Nanobody substitutions against a Thermus thioredoxin

A tryptophan sits in a loop just ahead of the Cys-Pro-Asp-Cys motif of the target, a thiol-disulfide isomerase-like thioredoxin from Thermus. The binder is a nanobody of 115 residues. All complexes here are computed models, and the outcomes are predictions drawn from them, not measurements.

Target sequence: MVLDPSVWASGLARSPGTPLAFVLALVEDWCPDCQQAIPVLAKAAGERARFFLRDQNPHLREAYRLGEKRIVPTFVFLDGGFRELARWYGRAGLPPGGPGEVYHARFPQWAEAMREEWARLLNPP

Starting nanobody: EVQLVESGGGLVQTGDSLRLSCAASGSISDFSVMAWFRQAPGKQRELVARVLGNGDTYYADFAKVRFTISRDTAKQTVYLQMSSLRPEDTAVYYCAVLDQYDDYWGQGTQVTVSS

Numbering runs sequentially along each chain, without an antibody scheme. Each trial modifies, and is compared with, the best design so far, called the template.

Trial 1. As far as binding the target goes, Val33Thr with Gln100Asn is predicted to be highly detrimental, and no reliable complex emerges. In the template, Val33 of CDR1 rests on target Trp30, while Gln100 of CDR3 packs against target Cys31, Asp33 and Val72 and hydrogen-bonds to the last two. Threonine adds polarity beside an aromatic ring and asparagine has less reach, so either could be responsible.

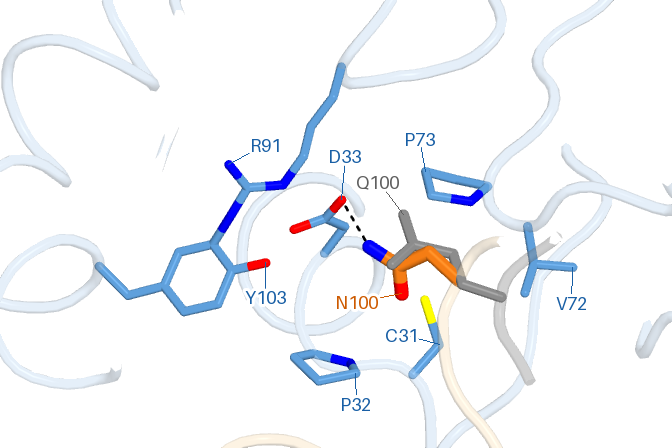
Gln100Asn near target Cys31, Asp33 and Val72, with the old side chain gray, the new one orange and target residues blue. These views use one predicted model apiece and draw its polar contacts as dashes; a bond that most other predictions lack is treated as absent in the text.

Trial 2. The Leu98Met variant is predicted to bind far less avidly than the template. Leu98, in CDR3, only grazes target Trp30, Arg54, Asp55 and Arg61. The variant cannot be placed with confidence, and such light contacts do not explain the loss.

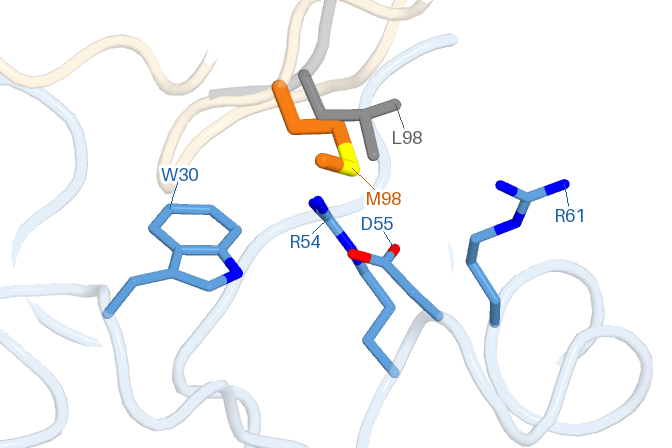
Leu98Met among target Trp30, Arg54, Asp55 and Arg61.

Trial 3. Note on Arg50Lys: it weakens predicted affinity and leaves the binding mode uncertain. Arg50 of CDR2 forms a salt bridge with target Asp29. Lysine keeps the charge, so the reach and broad hydrogen-bonding head of arginine probably matter.

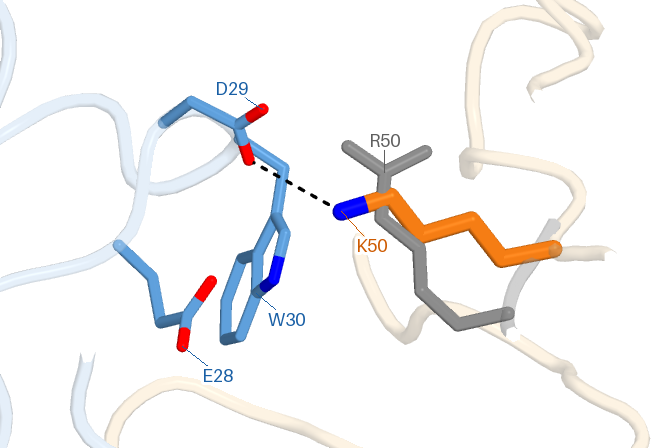
Arg50Lys beside target Glu28, Asp29 and Trp30.

Trial 4. For modeled binding, Tyr58Lys is roughly neutral. This CDR2 position trades packing and a hydrogen bond with target Gln56 for a salt bridge with target Asp29. Elsewhere, binder Phe37 and Leu98 gain packing, but Gln44 loses target His59, Tyr101 loses target Ile71, and Arg45 approaches the like-charged target Arg61. These shifts may cancel, and the template stays.

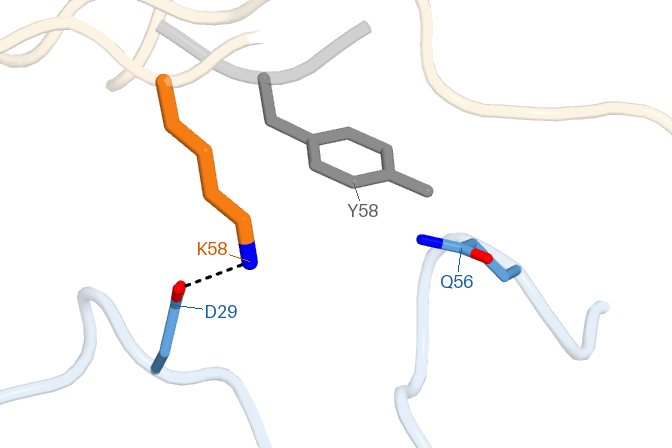
Tyr58Lys with target Asp29 and Gln56.

Trial 5. The Tyr58Leu variant is expected to bind more avidly than the template. Leucine still packs on target Gln56 but gives up the hydrogen bond. That bond appears dispensable, and a smaller nonpolar side chain may fit more easily. Leu58 is carried forward.

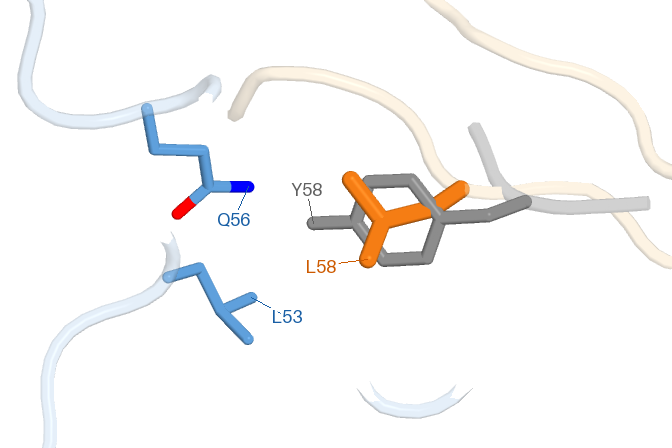
Tyr58Leu near target Leu53 and Gln56.

Trial 6. Note on Leu98Met, now alongside Leu58: it sharply weakens predicted affinity. Methionine packs on target Asp55, which leucine only brushed, and binder Arg50 gains contact with target Trp30. However, binder Gln100 loses a hydrogen bond to the backbone of target Val72, hinting at an unfavorable shift in CDR3.

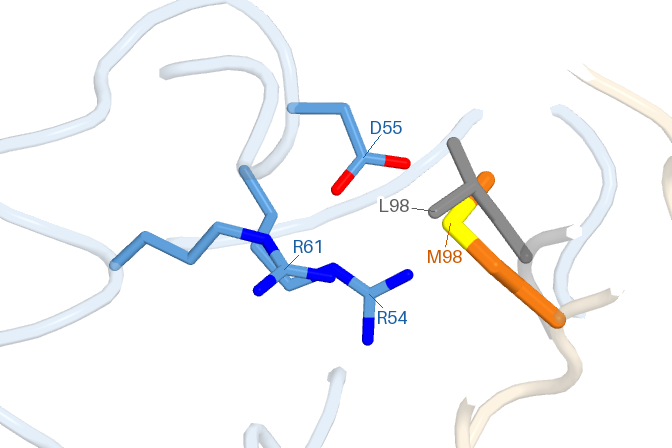
Leu98Met facing target Arg54, Asp55 and Arg61.

Trial 7. Where binding is concerned, Asp103Ser is predicted to be beneficial. This CDR3 position exchanges a salt bridge with target Arg61 for hydrogen bonds to both target Asp55 and Arg61, plus a backbone bond to Arg61. A small hydroxyl, able to donate and accept, plausibly suits these mixed charges better than a carboxylate. Binder Arg50 and Leu98 also settle onto target Trp30, although contacts with target Pro58, Lys69 and Ile71 lapse. Ser103 joins the template.

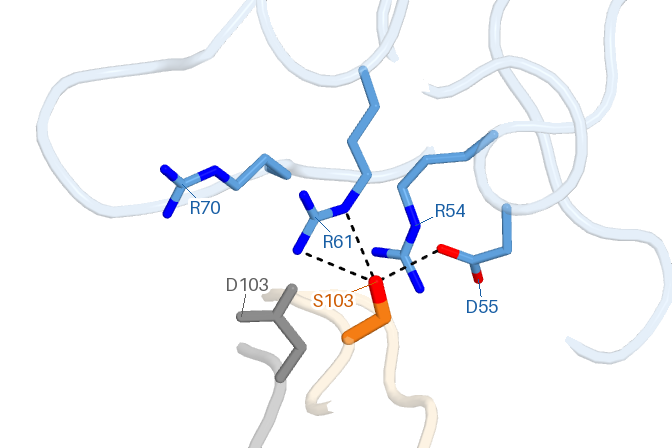
Asp103Ser among target Arg54, Asp55, Arg61 and Arg70.

Trial 8. The variant pairing Leu98Met with Asp99Met is predicted to bind more avidly than the template. Position 98 still packs on target Trp30 and Asp55, and position 99 keeps its backbone hydrogen bond to target Arg54. Another backbone bond to Arg54 passes from binder Asp102 to Gln100. These small changes do not explain the gain, and neither substitution can be credited separately. Both are kept, though Met98 alone fared badly on earlier templates.

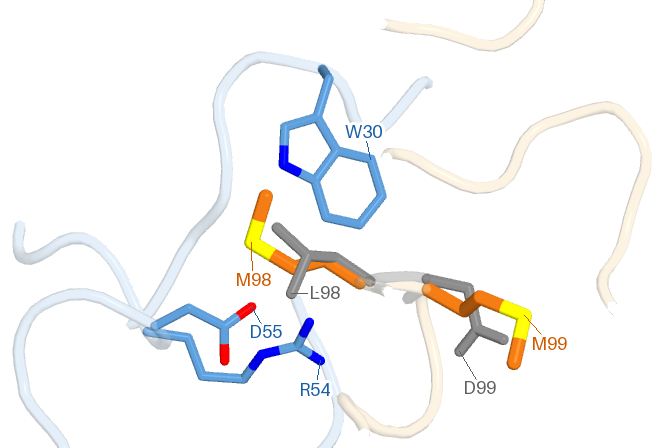
Leu98Met and Asp99Met with target Trp30, Arg54 and Asp55.

Trial 9. Note on Tyr101Gly with Asp102Gly: predicted affinity falls steeply, and no dependable pose is found. In the current CDR3, Tyr101 packs on target Ile71 and bonds backbone to backbone with target Arg70. Asp102 packs on Arg70 and forms salt bridges with it and target Arg61. Two glycines remove both side chains and probably loosen the loop.

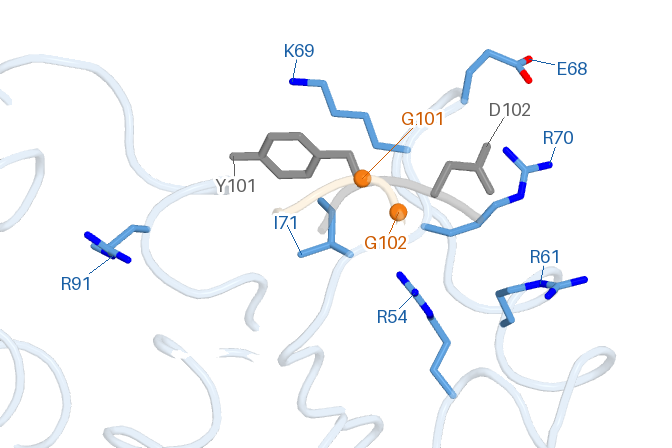
Tyr101Gly and Asp102Gly near target Arg61, Arg70 and Ile71.

Trial 10. In terms of modeled binding, Asp102Ile is strongly detrimental, with no credible placement on the target. Isoleucine cannot replace the salt bridges to target Arg61 and Arg70, and its branched hydrocarbon seems ill suited to this charged patch.

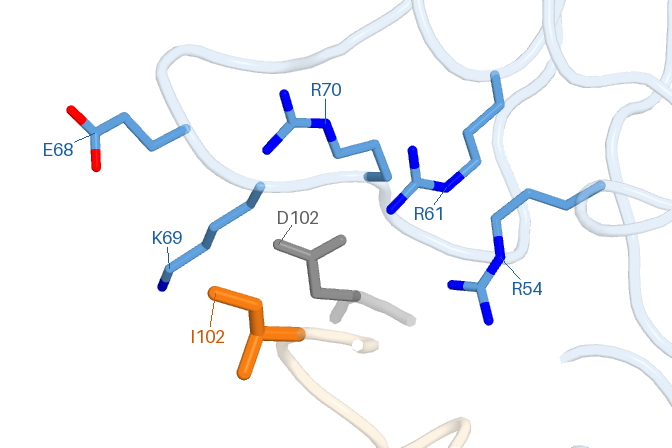
Asp102Ile laid onto the template's pose, near target Arg61 and Arg70.

Trial 11. The Asp102Gly variant is expected to bind less avidly than the template. Both salt bridges give way to a backbone-to-backbone bond with target Arg70, and binder Ser103 loses its bonds to target Arg61. The penalty is milder than with isoleucine, suggesting that an unsuitable side chain costs more here than none.

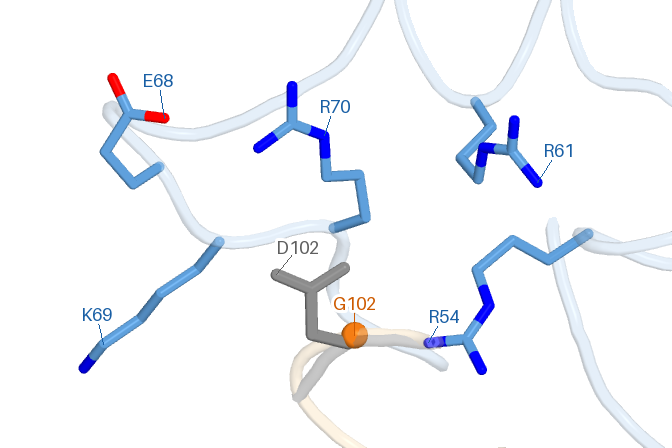
Asp102Gly near target Arg54, Arg61 and Arg70.

Trial 12. Note on Val33Thr with Met99Asp: together they greatly weaken predicted affinity. Threonine scarcely reaches target Trp30, where valine packed. Position 99 retains its backbone bond to target Arg54, but binder Gln100 cedes its own to Asp102 and stops packing on target Val72. Both trials containing Thr33 fare badly, though neither isolates it.

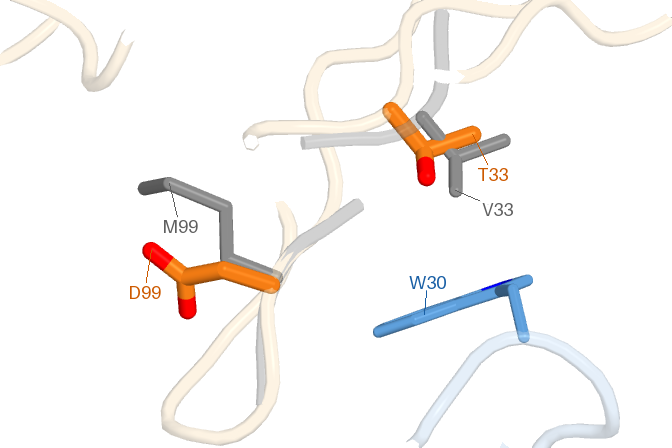
Val33Thr and Met99Asp, shown with target Trp30.

Trial 13. As for binding the target, Asp102Thr is computed to be very detrimental, and the pose is unresolved. Threonine is polar but offers no charge to target Arg61 and Arg70. Like isoleucine it branches close to the backbone, which may be why both do worse than glycine.

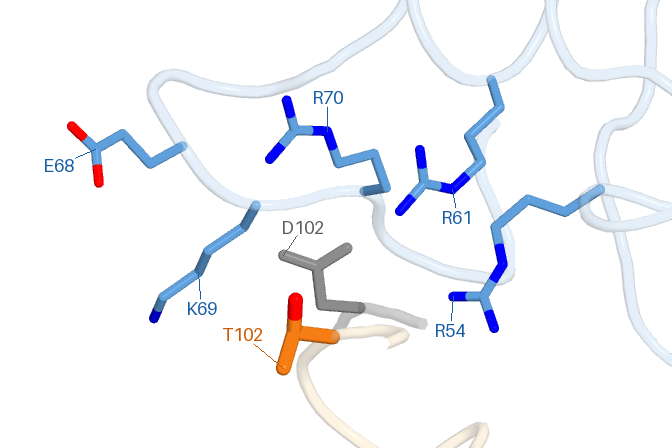
Asp102Thr overlaid on the template's pose, beside target Arg61 and Arg70.

Trial 14. The variant combining Met98Tyr and Tyr101Trp is predicted to bind much less avidly than the template, and it yields no trustworthy complex. Met98 lies against target Trp30 and Asp55, and Tyr101 against target Ile71. Both replacements are bulkier, so crowding at either site is plausible.

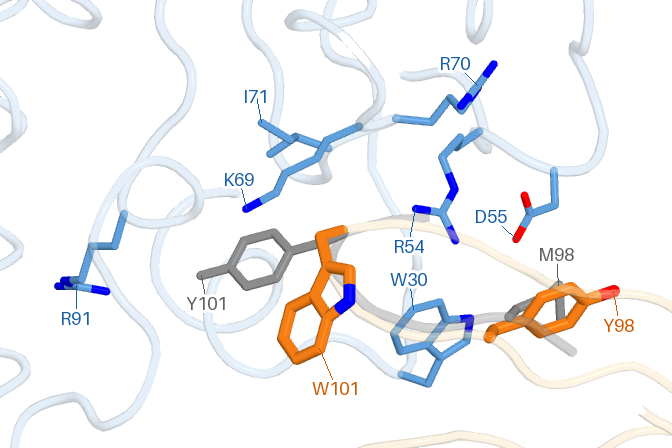
Met98Tyr and Tyr101Trp near target Trp30, Asp55, Arg70 and Ile71.

Trial 15. Note on Ser103Thr: it lowers predicted affinity. Threonine keeps the hydrogen bond to target Asp55 and the backbone bond to target Arg61, but its side chain bonds to target Arg54 instead of Arg61. It also packs on Asp55, while binder Trp105 loses that contact. The added methyl may disturb a close fit.

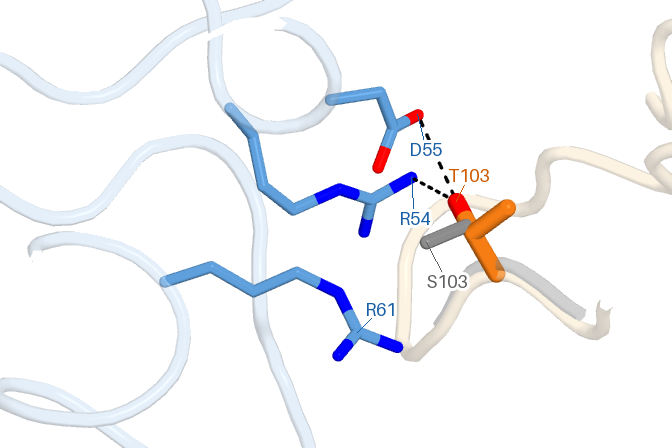
Ser103Thr with target Arg54, Asp55 and Arg61.

Trial 16. For target binding, Ser103Ala is predicted to be severely detrimental, leaving no well-defined pose. Alanine lacks the hydroxyl that bonds to target Asp55 and Arg61, so smallness alone appears insufficient.

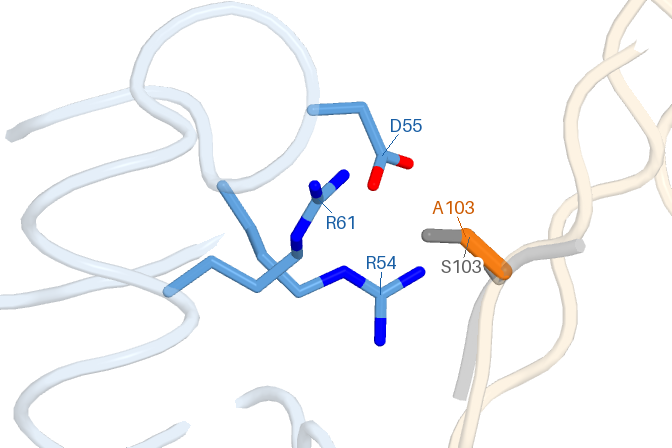
Ser103Ala beside target Arg54, Asp55 and Arg61.

Trial 17. The variant with Tyr101His and Ser103His is expected to bind far less avidly than the template, and its placement is unreliable. A more polar ring may pack poorly on target Ile71, and a ring replacing serine may crowd target Asp55 and Arg61. The two effects cannot be separated.

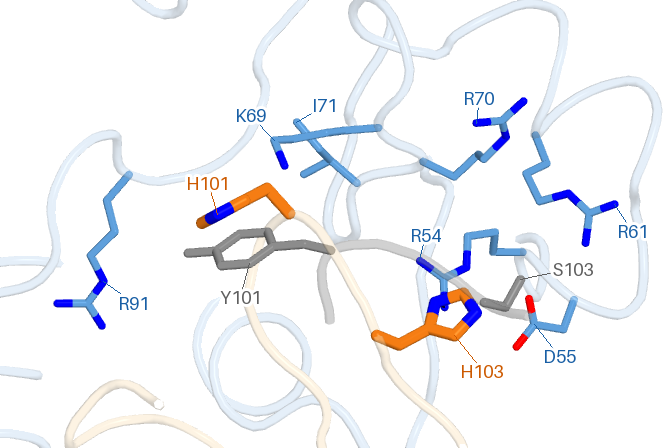
Tyr101His and Ser103His near target Asp55, Arg61, Arg70 and Ile71.

Trial 18. Note on Tyr101Phe: it leaves predicted affinity about as is. Phenylalanine preserves the packing on target Ile71 and the backbone bond with target Arg70, so the hydroxyl seems unnecessary. The template keeps tyrosine.

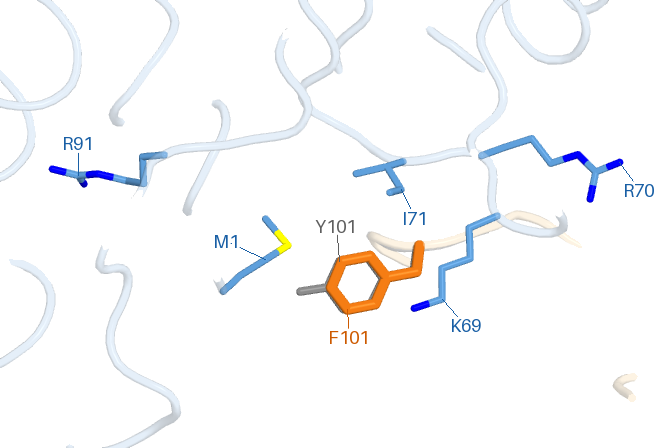
Tyr101Phe with target Arg70 and Ile71.

Trial 19. As far as modeled binding goes, Ser103Arg is highly detrimental, with no convincing complex. Where serine bonds to target Asp55 and Arg61, a long cation probably brings crowding and repulsion from target Arg54 and Arg61.

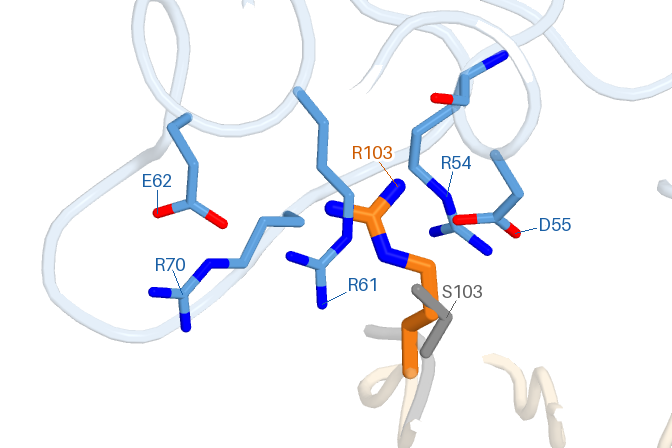
Ser103Arg laid onto the template's pose, near target Arg54, Asp55 and Arg61.

The best design is the template from trial 8, carrying Tyr58Leu, Leu98Met, Asp99Met and Asp103Ser. Its interface is modeled with confidence, and it is predicted to bind far better than the starting nanobody.

Final nanobody: EVQLVESGGGLVQTGDSLRLSCAASGSISDFSVMAWFRQAPGKQRELVARVLGNGDTLYADFAKVRFTISRDTAKQTVYLQMSSLRPEDTAVYYCAVMMQYDSYWGQGTQVTVSS

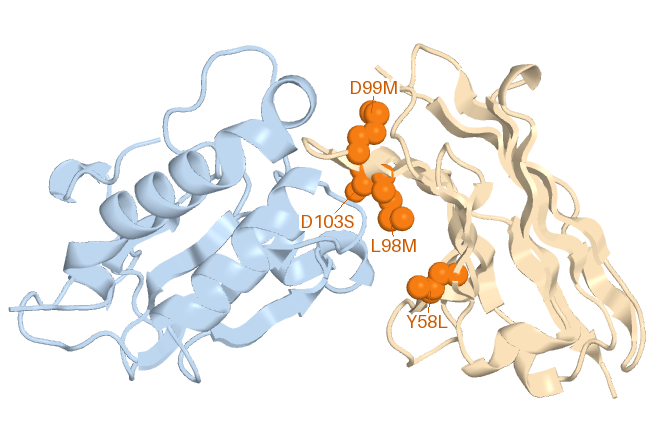
The final complex, with the target pale blue, the binder pale orange and side chains that differ from the start as orange spheres.

The predictions favor a binder that covers target Trp30 with nonpolar side chains, here Val33, Leu52 and Met98, and pairs Arg50 with target Asp29. Leucine is preferred at binder position 58, although it makes no clear contact in the final model. The methionines at 98 and 99 are supported only as a pair alongside Ser103.

CDR3 carries most of the remaining interface. The models favor keeping Gln100 against target Cys31, Asp33 and Val72, tyrosine or phenylalanine at 101 against target Ile71, and the loop's backbone bonds to target Arg54, Arg70 and Val72. They call for aspartate at 102 to meet target Arg61 and Arg70, and a small hydroxyl at 103 to link target Asp55 and Arg61. Binder framework residues Phe37 and Trp105 also pack on that Asp55.

The predictions argue against lysine at binder position 50, uncharged residues at 102, especially branched ones, and either enlarging Ser103 or removing its hydroxyl. Threonine at 33, asparagine at 100, tyrosine at 98, and glycine, histidine or tryptophan at 101 are also suspect, though each was tested only with another substitution.